Side-chain preferences of a nanobody modelled against a HigB family toxin

The target is a type II toxin-antitoxin system HigB family toxin from Pseudomonadota, or possibly one domain of it: MRVISNRSLPDFAAIHPAAAKPLQAWRKIIEANAFSNYADLKAVFNATDRVGAYYIFDIGDNKYRIIASIHLNTQKLFVRHVFTHKEYDAWDA

The starting binder is a nanobody, numbered sequentially along the chain rather than by an antibody scheme: QLQLVESGGGLVQAGGSMRLSCAASRNIDGFIMGWHRQAPGKQRELVAKIRGGRIEYADSVKGRFTISRDNTKNTVYLQMNSLKVEDTAVYYCAAFSLESARKYWGQGTQVTVSS

Co-folded model of the target and the binder:
């Protein structure tokens, strides 16, 4: 599956250097697989949530969240947002 | 834009039950939905949130409150059982858009638990 990030991943890693390795590991796993459905995805990323048309990945031992749109027919994943755990939960404050 | 309207609040005796509803002005599929509350003189706190198939509760309400949603009615519910005087607060419906990363709040509904 091809990851389309429009620099979201490298830009986040520039601000948060500790995220670079977890983000690269995640990207490698996505790009090494073809996912036919949500169950295939969840078998590889057990902590993944689906909320409407969006997928929420839990990366780096719950430190980071990736919000993505996935087009199964074209095997493309679009990175929409990358958050720290704190930024993602900030609406709780 | 998303508008949220809470209903179902009121006066209830301790040990009683109450169900809050939150009507959304549009489809809530791409939203994380939740309930917060603010007691007099206290800060607003998370009560419950629902994120796809994942539900989280504050420790103070776990086992007594249940969050659910009906996407066909664009509505989120909070079932509150075994109510305590400490549960007295204004209850707010909240939404987080996964598309825009924006937060939306309802105007709140008063819940008063009497002994």
């Amino acid at each position: 599956m091809r990851v389309i990030s429009n620099r979201s991943l490298p830009d986040f890693a520039a601000i948060h250097p500790a995220a670079a390795k977890p983000l690269q590991a995640w990207r490698k796993i996505i790009e090494a697989n073809a996912f036919s459905n949500y169950a295939d995805l969840k078998a590889v990323f057990n902590a993944t949530d689906r909320v409407g048309a969006y997928y929420i990945f839990d990366i780096g031992d719950n430190k980071y969240r990736i919000i993505a749109s996935i087009h199964l027919n074209t095997q493309k994943l679009f990175v929409r947002h990358v958050f720290t755990h704190k930024e993602y939960d900030a609406w709780d404050a | 834009q998303l508008q949220l309207v809470e209903s179902g609040g009121g006066l209830v005796q301790a040990g009683g039950s109450m169900r809050l509803s939150c009507a959304a002005s549009r489809n809530i599929d791409g939203f994380i939905m939740g309930w917060h509350r603010q007691a007099p003189g206290k800060q607003r706190e998370l009560v419950a949130k629902i994120r796809g198939g994942r539900i989280e509760y504050a420790d103070s309400v776990k086992g007594r409150f249940t969050i659910s949603r009906d996407n066909t009615k664009n509505t989120v519910y909070l079932q509150m059982n075994s109510l305590k005087v400490e549960d007295t607060a204004v209850y707010y419906c909240a939404a987080f858009s996964l598309e825009s990363a924006r937060k939306y709040w309802g105007q709140g509904t008063q819940v008063t638990v009497s002994s």

The site spans the target's strand residues D49, V51, Y54, I56, I67 and H81, a loop at G52 and A53, and the C-terminal stretch from Y88 to A93. At the start, the binder's CDR1 meets the loop, CDR2 forms salt bridges, and CDR3 lies against the strands and target W91. All structures and outcomes here are predictions, with no measured affinities behind them.

The first candidate carries the binder mutations I32V and K103R and comes out behind the starting design in the prediction. Originally I32 rests against target Y88 and W91, while K103 touches W91 and hydrogen-bonds to the target backbone at A90. The mutant cannot be placed reliably, and neither mutation can be singled out.

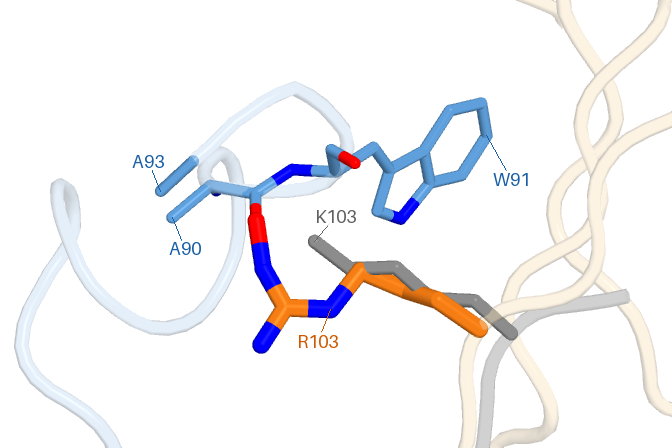
K103R is shown near target A90, W91 and A93, with the old side chain gray, the new one orange and target residues blue. Only one of the repeated predictions is pictured each time, with dashes for its possible hydrogen bonds; the text goes by what most predictions agree on, which may be fewer bonds.

L98H also comes out behind. The binder's leucine occupies a hydrophobic patch formed by target V51, Y54, I56 and I67. No dependable pose emerges with histidine, whose polar ring is probably a poor match for that surface.

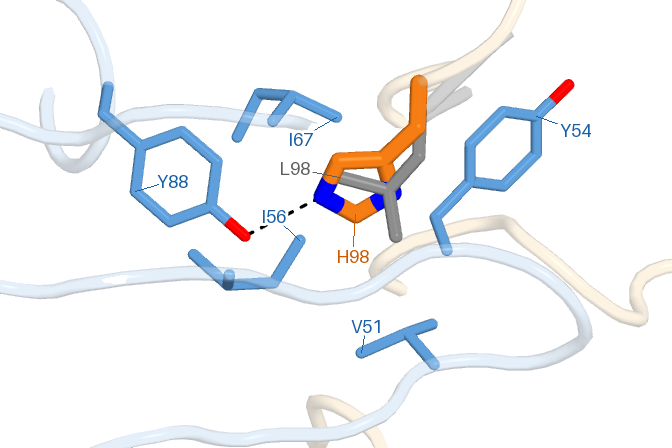
L98H is shown with target V51, Y54, I56, I67 and Y88.

With A101M, the design comes out far ahead in the prediction and becomes the running best. Alanine touches only target F83, whereas methionine also reaches I67, H81 and W91, and its backbone hydrogen-bonds to W91. Binder K49, R51 and F96 gain contacts with target D92. In this background, the longer side chain may help seat CDR3 between the strands and the target's tail.

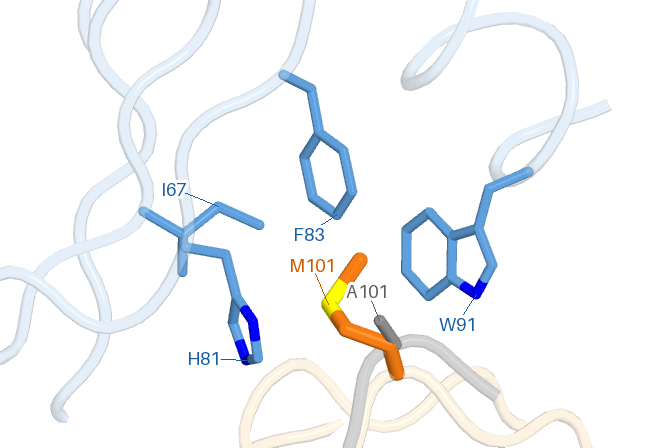
A101M is shown with target I67, H81, F83 and W91.

Adding R54Y and K103I puts the next candidate far behind. In CDR2, Y54 trades the salt bridge with target D49 for hydrogen bonds to the backbone of N46 and A47. In CDR3, I103 still touches target W91 but cannot bond to its backbone as lysine does. The pose shifts, and binder K49 leaves target D92 for D89. Removing two positive charges near acidic target residues is a plausible cause.

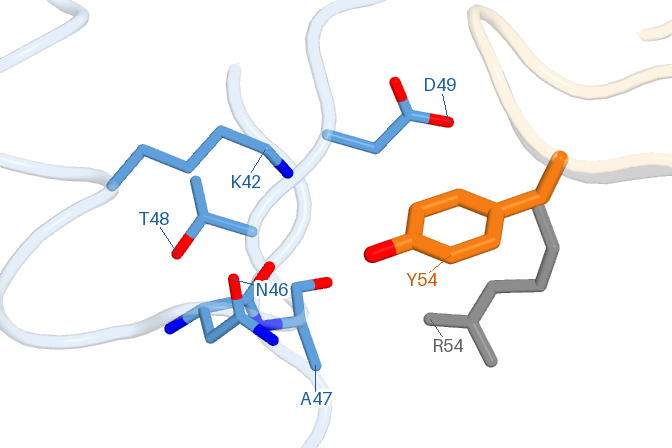
R54Y is shown near target N46, A47 and D49, with the old binder laid onto the new pose.

G53D and F96L together come out ahead, and both are carried forward. Binder position 53 only grazes the target before and after, while L96 keeps phenylalanine's contacts with target W91 and D92. Elsewhere, binder I32 gains target V51 and binder R51 loses target D49. These contacts do not clearly explain the gain.

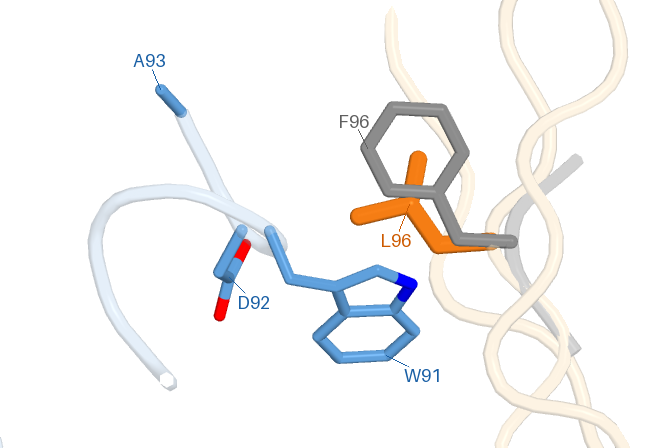
F96L is shown with target W91, D92 and A93.

The candidate with L96M and K103R falls behind this new running best in the prediction. M96 meets the same target residues as leucine. R103 adds a hydrogen bond to the target backbone at A93 but gives up lysine's packing against W91. The cost could lie with either mutation.

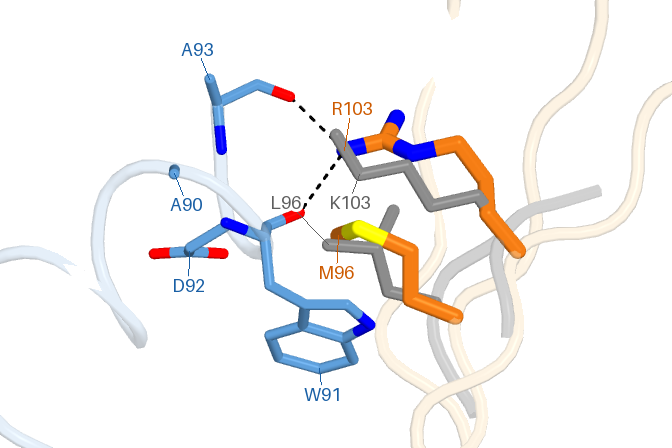
K103R and L96M are shown with target A90, W91, D92 and A93.

D53S with L98T comes out far behind. Position 53 stays peripheral, but T98 holds only target V51 and Y54, losing I56, I67 and W91. Binder K49 and R51 each lose a bond to target D92. As with histidine, a polar residue on the hydrophobic patch is the likely problem, although threonine is not tested alone.

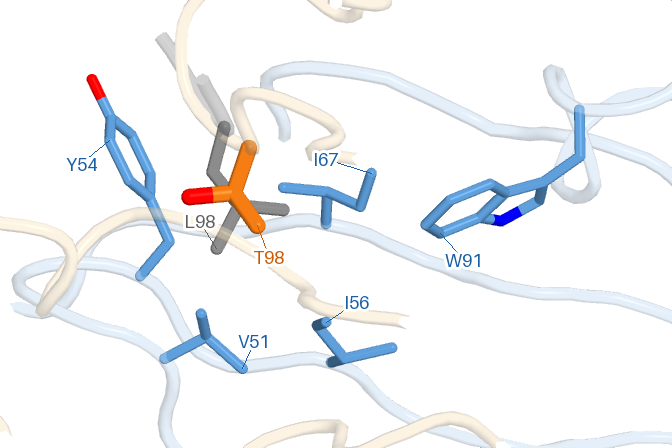
L98T is shown with target V51, Y54, I56, I67 and W91.

Pairing D29P with D53T leaves the design behind in the prediction. Proline preserves the backbone hydrogen bond from CDR1 to target G52, and T53 makes no lasting contact. Binder R51 regains target D49 and I56, while binder E99 loses its backbone bond to target H81. This mixed exchange offers no clear cause.

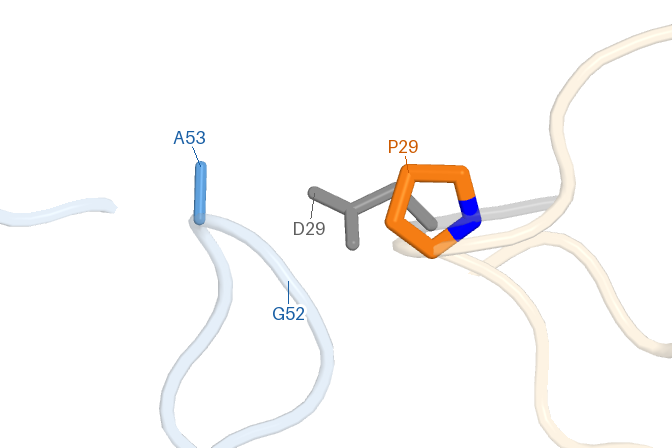
D29P is shown with target G52 and A53.

R54Y combined with M101A comes out about level, so the running best is retained. Binder position 54 loses its salt bridge with target D49 and disengages. A101 loses target F83 but keeps H81 and W91, including the backbone bond. Alanine has none of those contacts in the starting design, so the value of a large residue here seems to depend on the surrounding sequence.

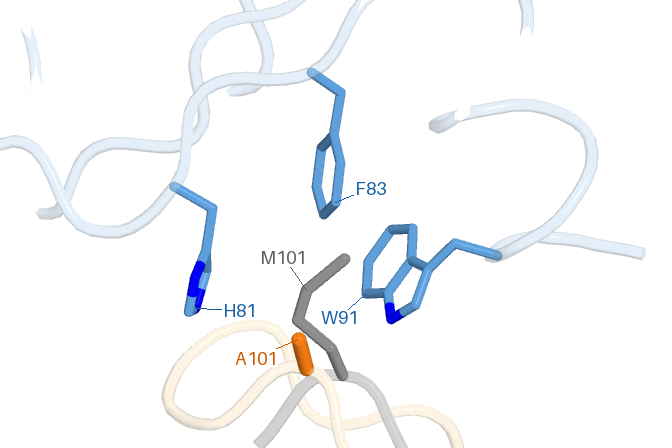
M101A is shown with target H81, F83 and W91.

The single reversion L96F lands far behind in the prediction. Both residues lie against target W91 and D92, and binder R51 even gains contacts, so the contacts alone do not explain the drop. The comparison does isolate a preference for leucine in this background, perhaps because it fits beside the tryptophan more easily than a rigid ring.

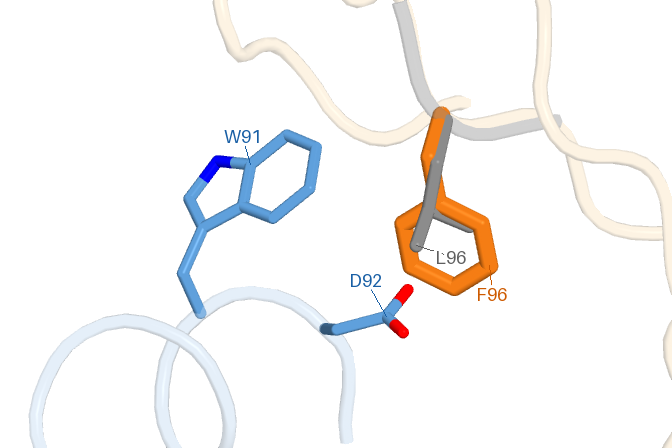
L96F is shown with target W91 and D92.

S97K likewise comes out far behind. The CDR3 serine only brushes target W91, and lysine finds no stable partner. Binder I32 loses target V51, and binder K49 and R51 each lose a bond to target D92, suggesting that the long, charged side chain disturbs the interface indirectly.

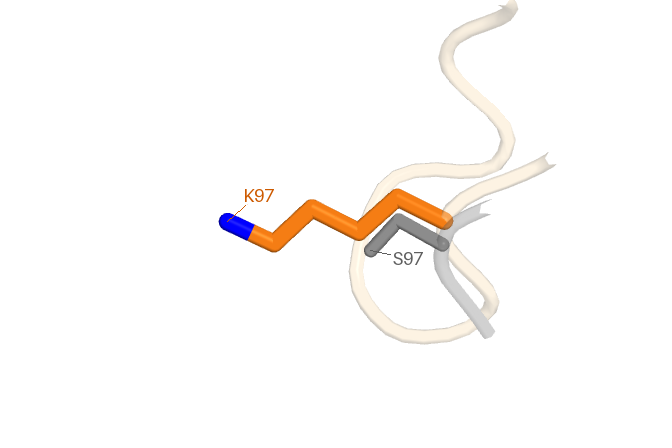
S97K is shown with no target residue close enough to be drawn.

M101F and R102V move the design ahead in the prediction, and both enter the running best. Compared with methionine, F101 exchanges target F83 for I67 while retaining H81 and W91. Binder position 102 goes from a glancing contact to no steady one. Binder R51 regains target D49 and I56, though several contacts elsewhere lapse. The aromatic ring may suit this largely nonpolar surface, but the credit belongs to the pair.

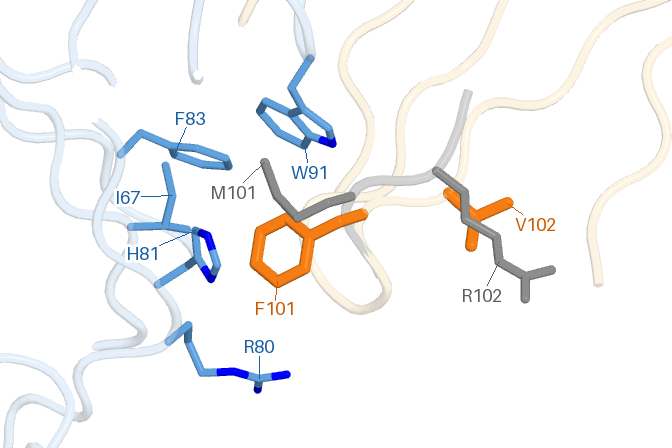
M101F and R102V are shown with target I67, R80, H81, F83 and W91.

A candidate bearing G30D and F101M comes out behind. In CDR1, where glycine hardly reaches the target, D30 hydrogen-bonds to the backbone of target A53 and leans on target Y54. M101 recovers target F83 and keeps phenylalanine's partners. The added contacts do not account for the result.

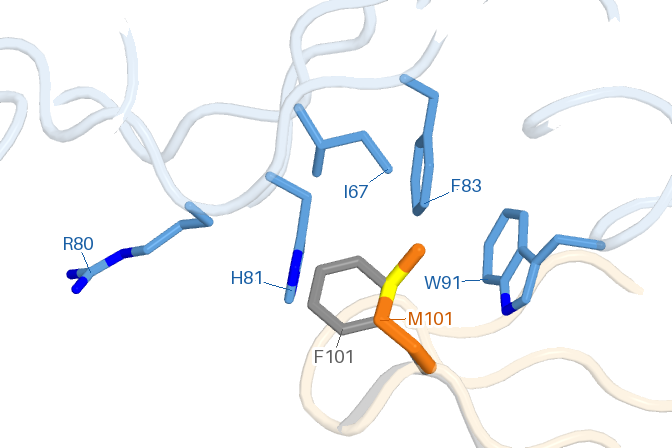
F101M is shown with target I67, R80, H81, F83 and W91.

G30D alone also finishes behind in the prediction. It makes the same new contacts with target A53 and Y54. These may be insufficient to repay the cost of partly burying a charge or losing glycine's flexibility.

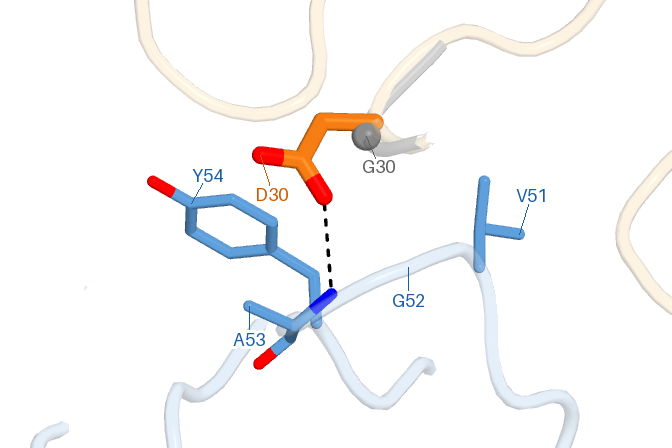
G30D is shown with target V51, G52, A53 and Y54.

With L98M and E99V, the design comes out behind. M98 covers leucine's patch and also reaches target W91, while V99 stays against target Y54 but lacks glutamate's backbone bond to target R80. Leucine's branched shape or glutamate's effect on the loop could matter, and this pair cannot separate them.

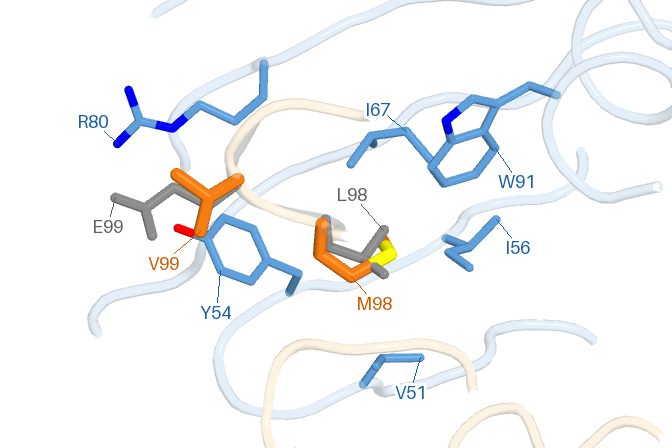
L98M and E99V are shown with target V51, Y54, I56, I67, R80 and W91.

G30D together with K103R comes out ahead in the prediction and becomes the running best. D30 again engages target A53 and Y54. Where lysine bonds only to the target backbone at A93, arginine bonds at both W91 and A93. Since G30D alone falls behind, K103R makes the difference here, plausibly because its guanidinium group spans two carbonyls. Both earlier candidates containing K103R fall behind, however, one with these same bonds, so the benefit appears to depend on context.

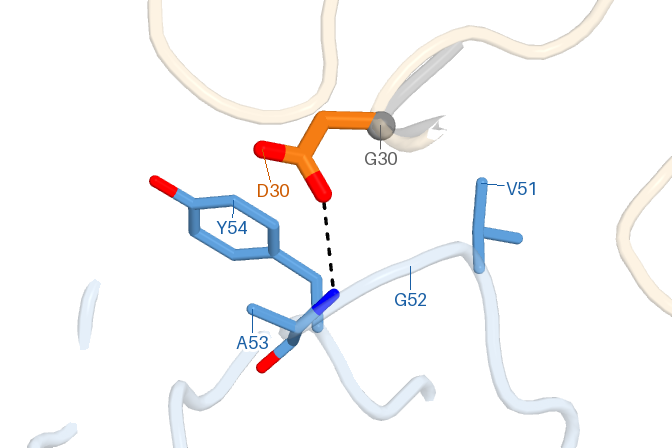
G30D is shown beside target V51, G52, A53 and Y54.

The charge reversals R51E and E99R come out far behind. In the running best, binder R51 bridges target D49 and D92 and touches I56, while binder E99 rests on target Y54. The mutant has no reliable pose. Glutamate between two aspartates would be expected to be repelled, although E99R may contribute too.

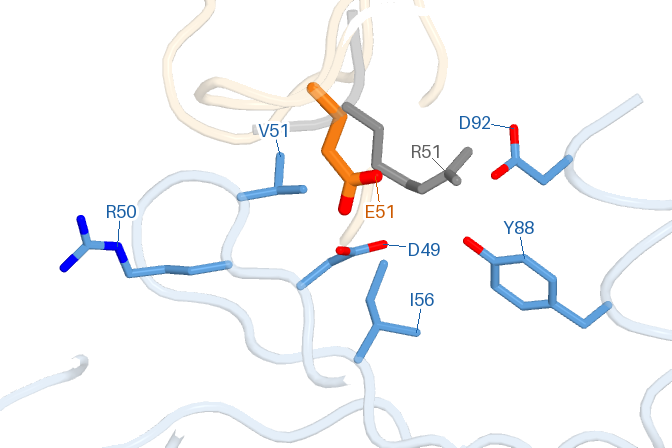
R51E is shown near target D49, I56 and D92, with the variant laid onto the earlier design's pose.

The best design overall carries G30D, G53D, F96L, A101F, R102V and K103R. It comes out far ahead of the start in the prediction, with a confidently modelled interface.

Its sequence is: QLQLVESGGGLVQAGGSMRLSCAASRNIDDFIMGWHRQAPGKQRELVAKIRGDRIEYADSVKGRFTISRDNTKNTVYLQMNSLKVEDTAVYYCAALSLESFVRYWGQGTQVTVSS

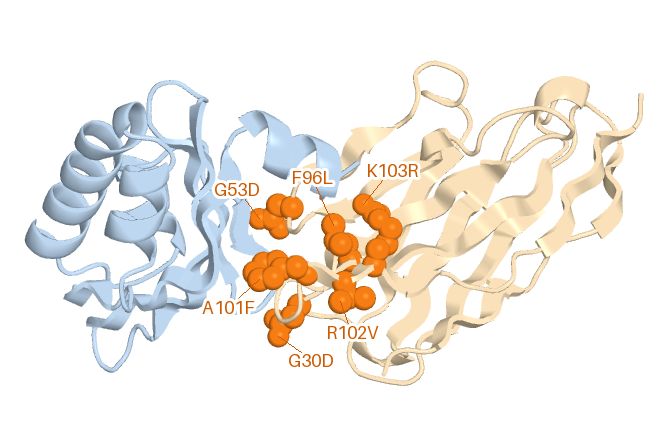
The final complex is shown with the target pale blue, the binder pale orange and side chains that differ from the start as orange spheres.

The predictions favor a binder with a hydrophobic CDR3 flanked by positive charge. Leucine at 98 covers target V51, Y54, I56 and I67, and leucine at 96 lies against target W91 and D92. A large nonpolar residue at 101, best seen as phenylalanine alongside V102, meets target I67, H81 and W91, though its advantage varies with background. Binder K49, R51 and R54 pair with target D49 and D92, and R103, favored in combination with D30, holds the target's C-terminal backbone. The same predictions argue against phenylalanine at 96, lysine at 97 and G30D on its own and, less directly because the evidence includes paired mutations, against polar residues at 98 and an acidic residue at 51.